This site on a MarR family transcriptional regulator from Arthrobacter poses a mixed chemical problem: its helices present aromatic and aliphatic side chains among charged groups and exposed backbone. A 63-residue minibinder must cover the greasy surface without stranding polar groups. All structures here are computed models, and the binding outcomes are predictions drawn from them, not measurements.

Target: MTETSGPADLPAGDATPPSGTEPDKDTAIEDLEQELSVLWRRARASSHRIAREVHPEMEPSAYGLMVLLHQQGPMRLTDLAAAVGVGKPSLSRQVAMLQALGLVEKHADPEDGRAQPINLTKVGAARLEGTATARKEHFRRTWTGWEAEELHTLVRLLHKLNASVRRAGDQPDDEPPGPDGSDGS

Starting binder: SSERVIALVLVELLTLSSKGNILKVYKKMNELARKFGFSEEEKRELSEVIFFFFFFFYPRNRQ

Here is the predicted structure of the unmutated complex.
């Protein structure tokens, strides 16, 4: 008991932040980080269930390919790989699996036989749309316990967060690491 | 610190997924993966998150 003052009115010496605020904010930031990590893990676990609703053998990334083809129309393998950001061998395996399931097909380009754009089959589109309908009802149920005002607040706060993230992302992203650790900044 | 990277990435993807354009979502994902040096495992995890969130928003924006 070296430097304890009265319980409620120690003006200095308790090593608080300069303004004497923000312990609740630091805790709230930690709690937010934890909740976002939980959401990340839950989303990953859910993606496998969603893929299996489309087809029992489907992998989560293959669902994304179907949505991409549905929105963009036919795409060449190289363009699809570039859009997804994976190597062609990995993408070829996913496309081959979707072909074997009858969900996508390749068609010959009359002007360039080497270019075989990939497109959803009619079955693939129907499967995607049928799953989307079931998931739409699930999405609405997620919000059943929410009041409209709570949803409006969440939207406003997400907008604010997105603006904050965008501003941080506008900083130069090639900022070097500190030199050998002596820079301190 | 990896929790903070995950949080930033999740916010970006949630926002873009609500707009319903999966090509923009993939483009942002690839940009973030390069910026933060994601391993192949981390990219796979990101793809699984994209799959989940985009499925929730895709039917709303297809109309």
């Amino acid at each position: 008991m070296t430097e304890t003052s009265g319980p409620a009115d120690l003006p200095a010496g308790d090593a608080t932040p300069p303004s004497g605020t923000e312990p609740d904010k630091d805790t709230a930031i930690e709690d937010l980080e934890q909740e976002l990590s939980v959401l990340w893990r839950r989303a990953r676990a859910s993606s496998h269930r969603i893929a299996r609703e489309v087809h029992p053998e489907m992998e989560p990334s293959a669902y994304g390919l179907m949505v991409l083809l549905h929105q963009q129309g036919p795409m060449r393998l190289t363009d699809l790989a570039a859009a997804v950001g994976v190597g062609k061998p990995s993408l070829s395996r996913q496309v081959a699996m979707l072909q074997a399931l009858g969900l996508v097909e390749k068609h010959a380009d009359p002007e360039d036989g080497r270019a075989q754009p990939i497109n959803l089959t009619k079955v693939g589109a129907a499967r995607l749309e049928g799953t989307a309908t079931a998931r739409k009802e699930h999405f609405r149920r997620t919000w059943t316990g929410w009041e409209a005002e709570e949803l409006h607040t969440l939207v406003r706060l997400l907008h604010k967060l997105n603006a904050s993230v965008r501003r941080a992302g506008d900083q130069p992203d090639d900022e070097p690491p500190g030199p050998d650790g002596s820079d301190g900044s | 610190s990896s929790e903070r990277v995950i949080a930033l990435v999740l916010v970006e993807l949630l926002t873009l997924s609500s707009k319903g354009n999966i090509l923009k979502v993939y483009k942002k994902m690839n940009e973030l993966a390069r910026k933060f040096g994601f391993s192949e495992e981390e990219k796979r995890e990101l793809s699984e998150v994209i799959f989940f969130f985009f499925f929730f928003f895709y039917p709303r924006n297809r109309q």

Substitutions are always in the binder. Each round is compared with the parent sequence, the best design so far.

## Round 1

Q: Binder F55, in helix 3, lies against target Y63 and R135. How does F55Y change predicted affinity?

A: Predicted affinity falls. Tyrosine keeps both neighbors, so local contacts do not explain it. Elsewhere, binder R4 loses its salt bridge to target E33.

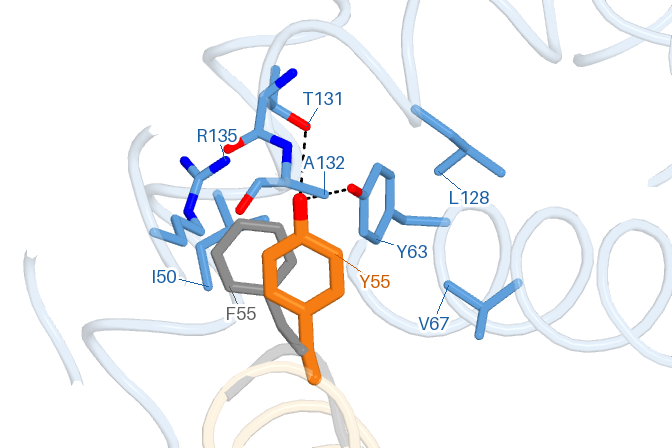
F55Y, old side chain gray and new orange, with target residues including Y63 and R135 in blue. Each close-up shows one of several predicted models, with close polar atoms joined by dashes; the text goes by what most predictions agree on, which may be fewer bonds.

## Round 2

Q: Binder N30, in helix 2, hydrogen-bonds to the backbone of target A83. Is binding lost with N30R?

A: No, predicted binding is preserved, and the parent sequence stands. Arginine retains that bond, which may suffice, and reaches target G85.

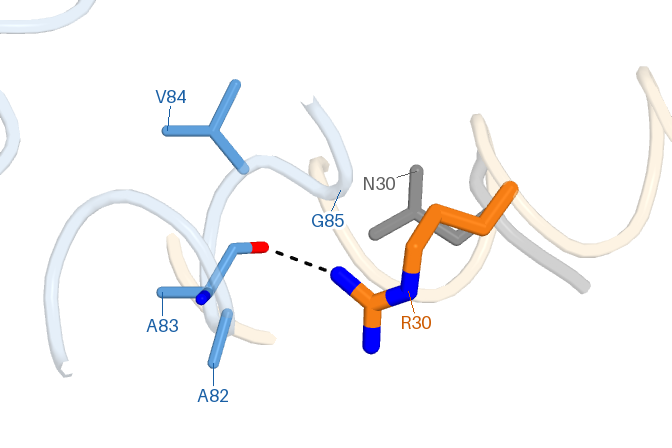
N30R beside target A83 and G85.

## Round 3

Q: Binder I22, in helix 2, touches target G64, V67, L68 and Q71. I need a binder at least as good as the parent sequence. Does I22Y qualify?

A: No, it is predicted to fall short. The backbone bond to target Q71 survives, but packing against that residue goes. The contacts offer no clear cause.

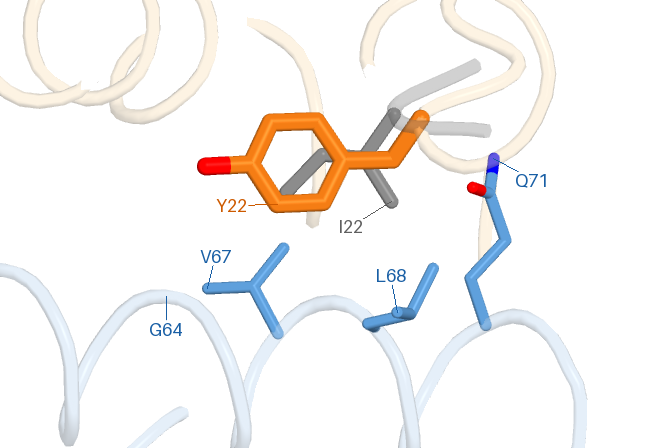
I22Y with target V67, L68 and Q71.

## Round 4

Q: Binder Y26, in helix 2, rests on target L68 and V84. Could you tell me whether Y26S should keep, gain or lose binding?

A: A large loss is expected. Serine bonds to the backbone of target A83 and the binder shifts, probably because the ring's hydrophobic packing is gone.

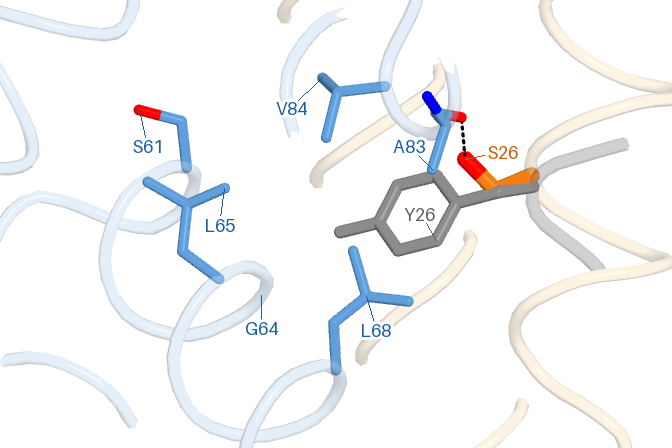
Y26S near target L68, A83 and V84.

## Round 5

Q: In helix 3, binder E45 forms a salt bridge with target R44, while binder V49 nestles against target W40, A43 and R44. E45V with V49R: keep or toss?

A: Toss; predicted binding worsens sharply. The binder cannot be placed reliably, so its new contacts are unknown. Removing an acid and adding a positive charge beside target R44 could both hurt.

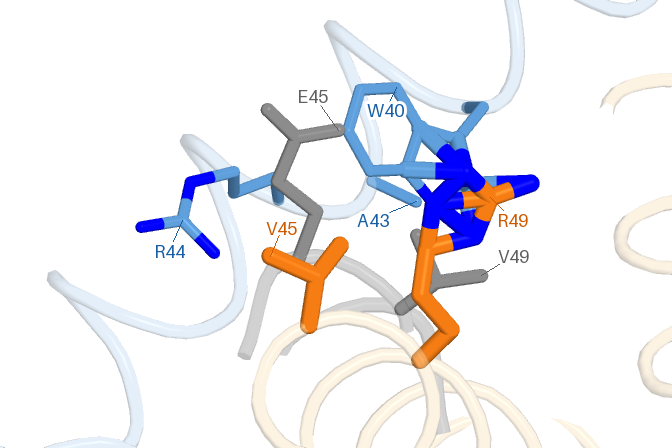
E45V and V49R with target W40, A43 and R44.

## Round 6

Q: Binder L10, in helix 1, touches target L36; binder V49 meets target W40, A43 and R44. What do L10Y and V49M together do to predicted affinity?

A: It falls steeply. Tyrosine moves to target W40, methionine keeps valine's partners, and binder F53 leaves target L39 and A43. Either larger side chain may crowd this patch.

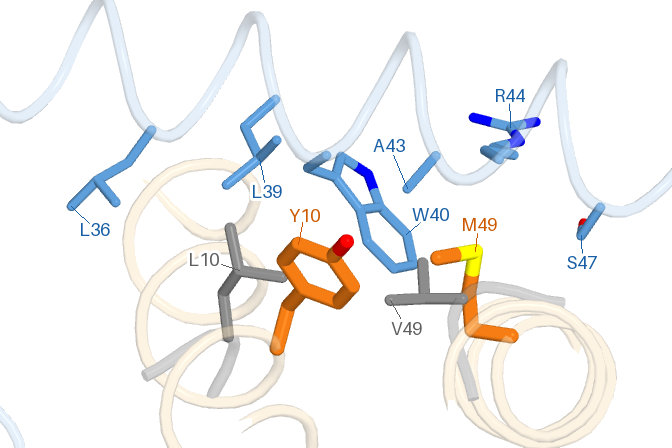
L10Y and V49M around target L36, W40 and R44.

## Round 7

Q: Binder L10 contacts target L36, while binder R60, in helix 3, has no steady partner. Is binding lost with L10M plus R60Y?

A: Yes, predicted binding declines. Methionine switches to target L39 and W40, and tyrosine grazes target H70. Binder E48 loses its polar links to target R44 and H48, a possible cost of either substitution.

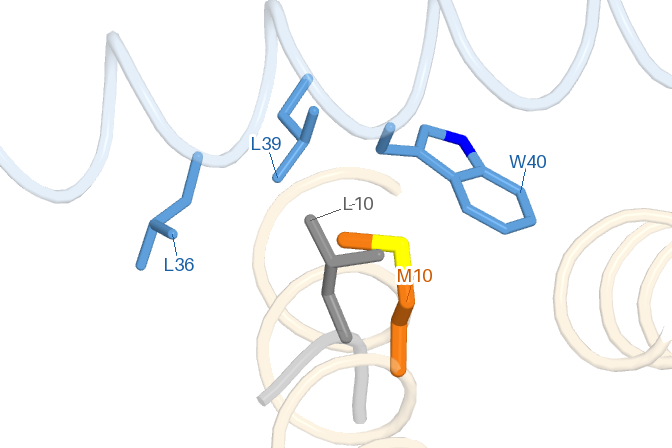
L10M with target L36, L39 and W40.

## Round 8

Q: Binder E3, in helix 1, only brushes target S37. Does E3I clear the bar set by the parent sequence?

A: Yes, it is a predicted match, though not adopted. Isoleucine finds no lasting contact, suggesting a peripheral position.

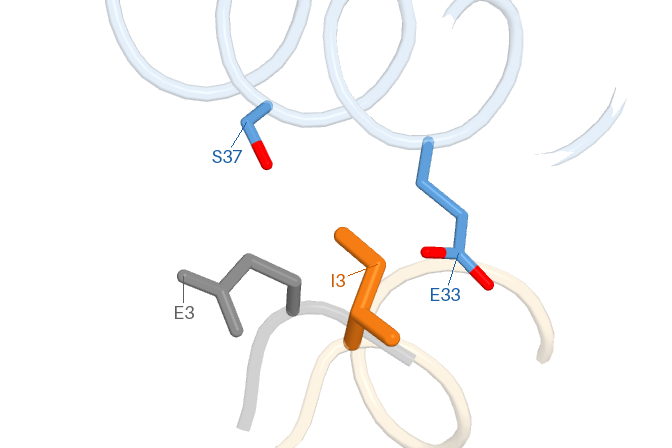
E3I near target E33 and S37.

## Round 9

Q: Binder V49 sits against target W40, A43 and R44. I would be grateful to learn how V49N is expected to affect binding.

A: It is predicted to lose heavily. Asparagine bonds to the backbone of target R44 but leaves A43. Together with the earlier variants, this suggests the spot suits a compact, nonpolar side chain.

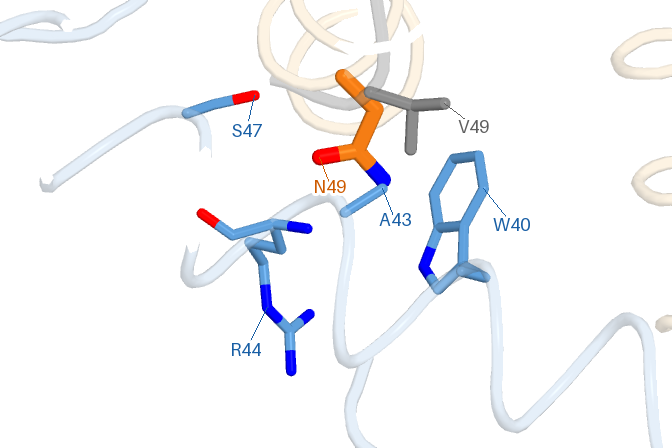
V49N among target W40, A43 and R44.

## Round 10

Q: In helix 3, binder F51 leans on target P60, and binder F55 on target Y63 and R135. F51S with F55Y: keep or toss?

A: Toss; modelled binding worsens. Serine bonds to the backbone of target S61 and G64, and tyrosine to target E53 and the R135 backbone. The binder also shifts and sheds helix 1 contacts, which may outweigh those bonds.

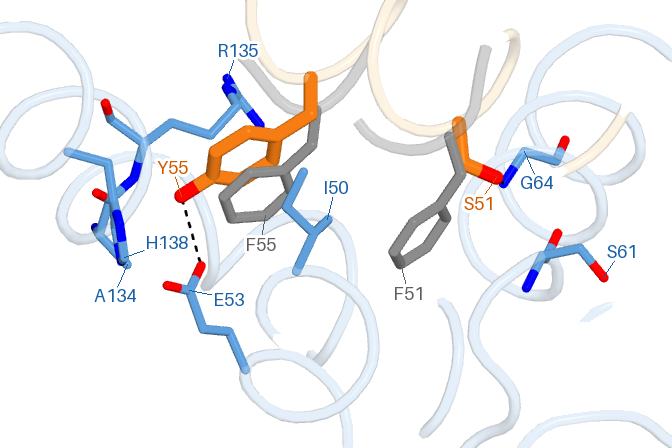
F51S and F55Y with target E53, S61, G64 and R135.

## Round 11

Q: Binder E3 skims target S37; binder P59, in helix 3, meets target A132 and K136. Describe the change in predicted affinity from E3H plus P59A.

A: Predicted affinity holds steady, and neither is retained. Histidine has no stable partner and alanine keeps only target A132, so the K136 contact seems dispensable.

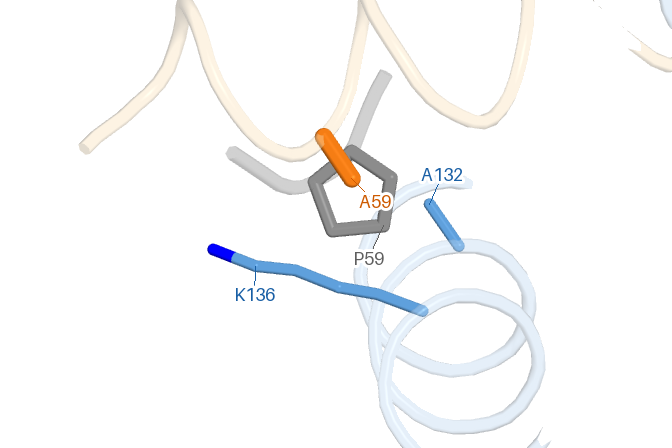
P59A beside target A132 and K136.

## Round 12

Q: Binder F51 rests on target P60. Is binding lost with F51S alone?

A: No, predicted binding is gained, and F51S enters the parent sequence. Serine hydrogen-bonds to the backbone of target S61 and G64, where a small hydroxyl probably suits exposed peptide groups better than a ring does. This implicates F55Y in round 10's decline.

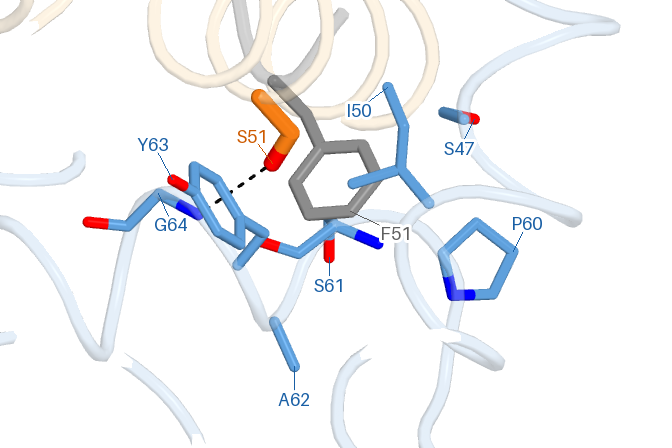
F51S with target P60, S61 and G64.

## Round 13

Q: Binder I6, in helix 1, touches target W40; binder I22 lies against target G64, V67 and L68. Does I6R with I22A at least equal the parent sequence?

A: Yes, it is predicted to surpass it, and both carry forward. Arginine stays on target W40, perhaps through cation–π attraction. Alanine keeps target L68 and the backbone bond to Q71, and may let helix 2 settle differently. Neither substitution can be credited alone.

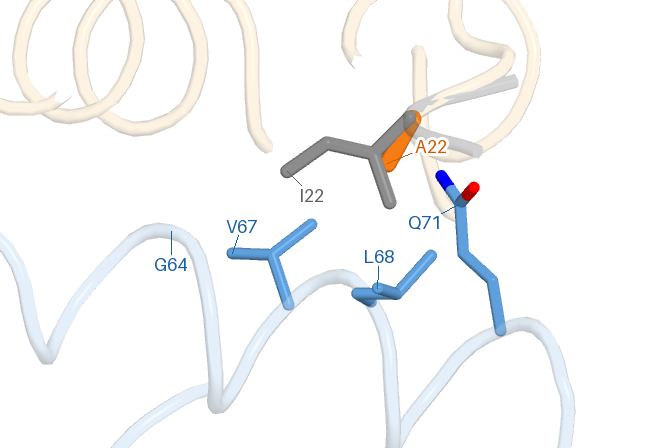
I22A near target V67, L68 and Q71.

## Round 14

Q: Binder E31, in helix 2, has no steady partner; binder R62, in helix 3, touches target H70. May I ask whether E31L with R62Y should keep, gain or lose binding?

A: It is expected to keep it, and the parent sequence stays. Leucine remains unengaged, while tyrosine adds target V67, L128 and R135. Extra packing by the binder's tip apparently contributes little.

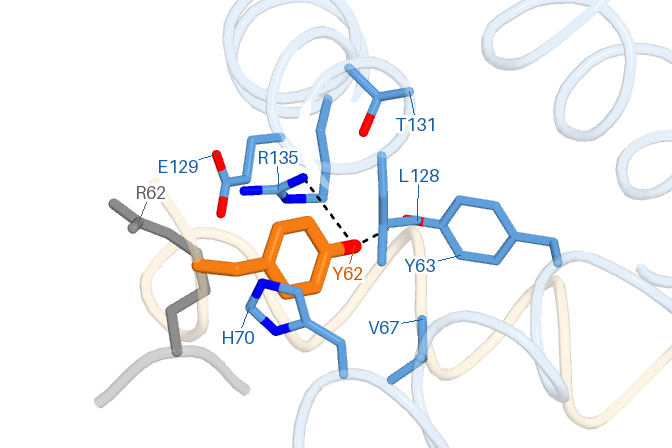
R62Y among target V67, H70, L128 and R135.

## Round 15

Q: Binder F55 now contacts target I50, Y63 and R135, and binder F56 meets target F139. F55H with F56A: keep or toss?

A: Either; predicted binding is unaffected, and the phenylalanines stay. Histidine holds the same partners and its backbone bonds to target R135, while alanine loses contact. The ring at 56 may be expendable, or its loss offset.

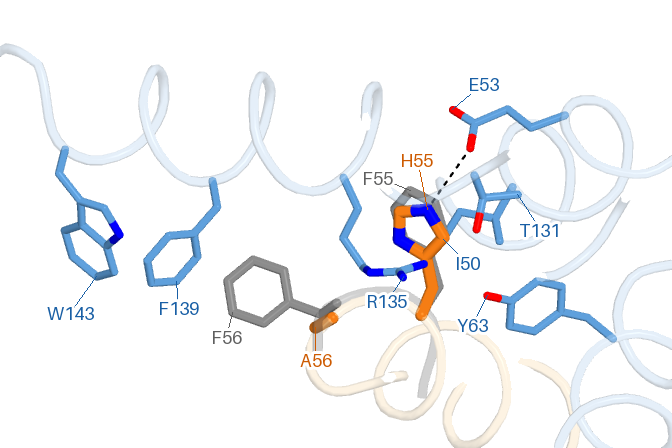
F55H and F56A with target Y63, R135 and F139.

## Round 16

Q: Binder F55 lies among target I50, Y63 and R135. How does F55Y change predicted affinity in the present parent sequence?

A: It holds steady, so F55 remains. Tyrosine adds hydrogen bonds to target E53 and the R135 backbone, perhaps only repaying the cost of desolvating its hydroxyl. Its earlier penalty seems to depend on the surrounding sequence.

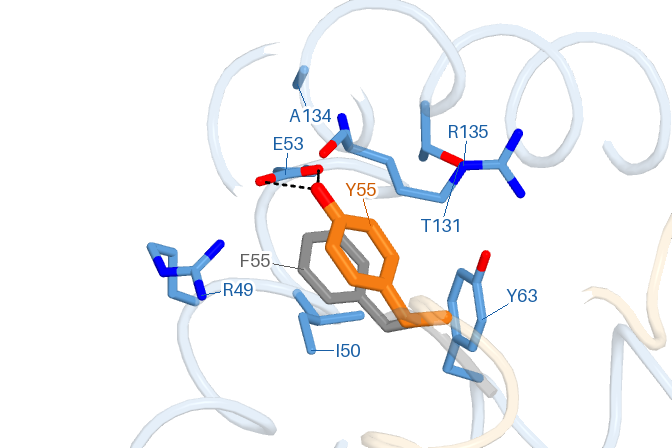
F55Y beside target I50, E53, Y63 and R135.

## Round 17

Q: In helix 3, binder Y58 covers target V67 and L128, and binder R62 touches target H70. Is binding lost with Y58E plus R62S?

A: No, it is preserved in the model, though neither is adopted. Glutamate hydrogen-bonds to target Q71, possibly compensating for lost packing, and serine has no steady contact.

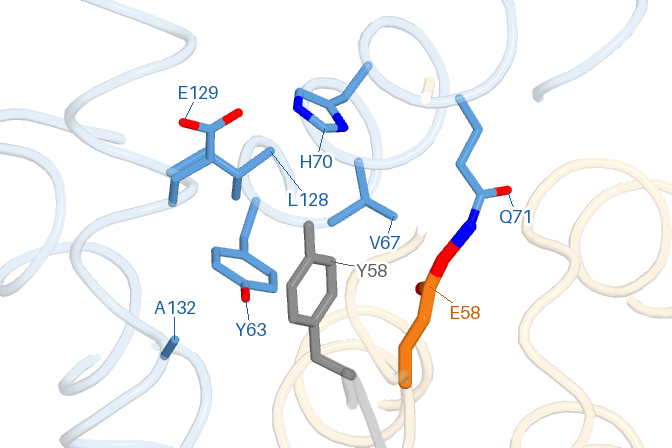
Y58E near target V67, Q71 and L128.

## Round 18

Q: Binder A22 touches target L68, and its backbone bonds to target Q71. I need to match the parent sequence or better. Does A22W clear that bar?

A: Yes, it is predicted to match, so alanine stays. Tryptophan lies on target V67 and Q71 and retains the backbone bond, suggesting that size alone does not govern this position.

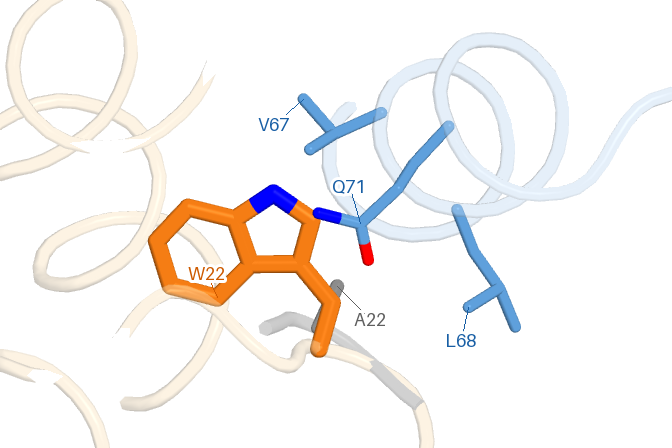
A22W with target V67, L68 and Q71.

## What the target wants

The best design carries I6R, I22A and F51S, and is predicted to bind far better than the start, with a confidently modelled interface.

Final binder: SSERVRALVLVELLTLSSKGNALKVYKKMNELARKFGFSEEEKRELSEVISFFFFFFYPRNRQ

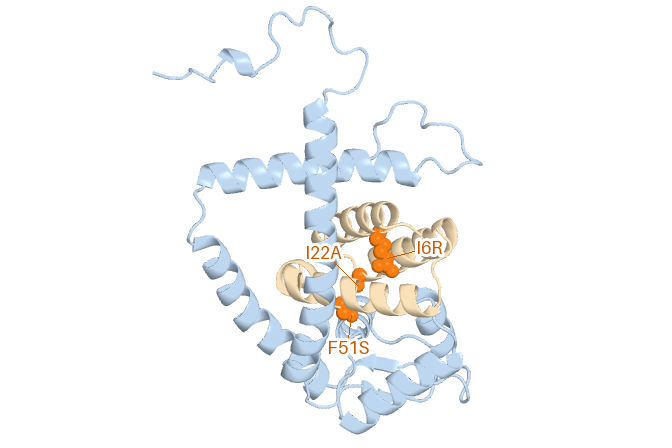
The final complex, target pale blue and binder pale orange, with the side chains from I6R, I22A and F51S as orange spheres.

The predictions favor an aromatic ring at binder position 26 against target L68 and V84, a compact nonpolar valine at 49 against target W40 and A43, and a small hydroxyl at 51 for the backbone of target S61 and G64. They also favor arginine at 6 paired with alanine at 22. Leucine at 10 and the acids at 45 and 48, which pair with target R44, look worth retaining, though none is tested alone.

The same predictions argue against shrinking binder Y26 to serine, putting polarity or bulk at 49, or placing tyrosine at 22; tyrosine at 55 is neutral at best. Binder positions 3, 30, 31, 56, 58, 59 and 62 tolerate the substitutions tried, without predicted gain.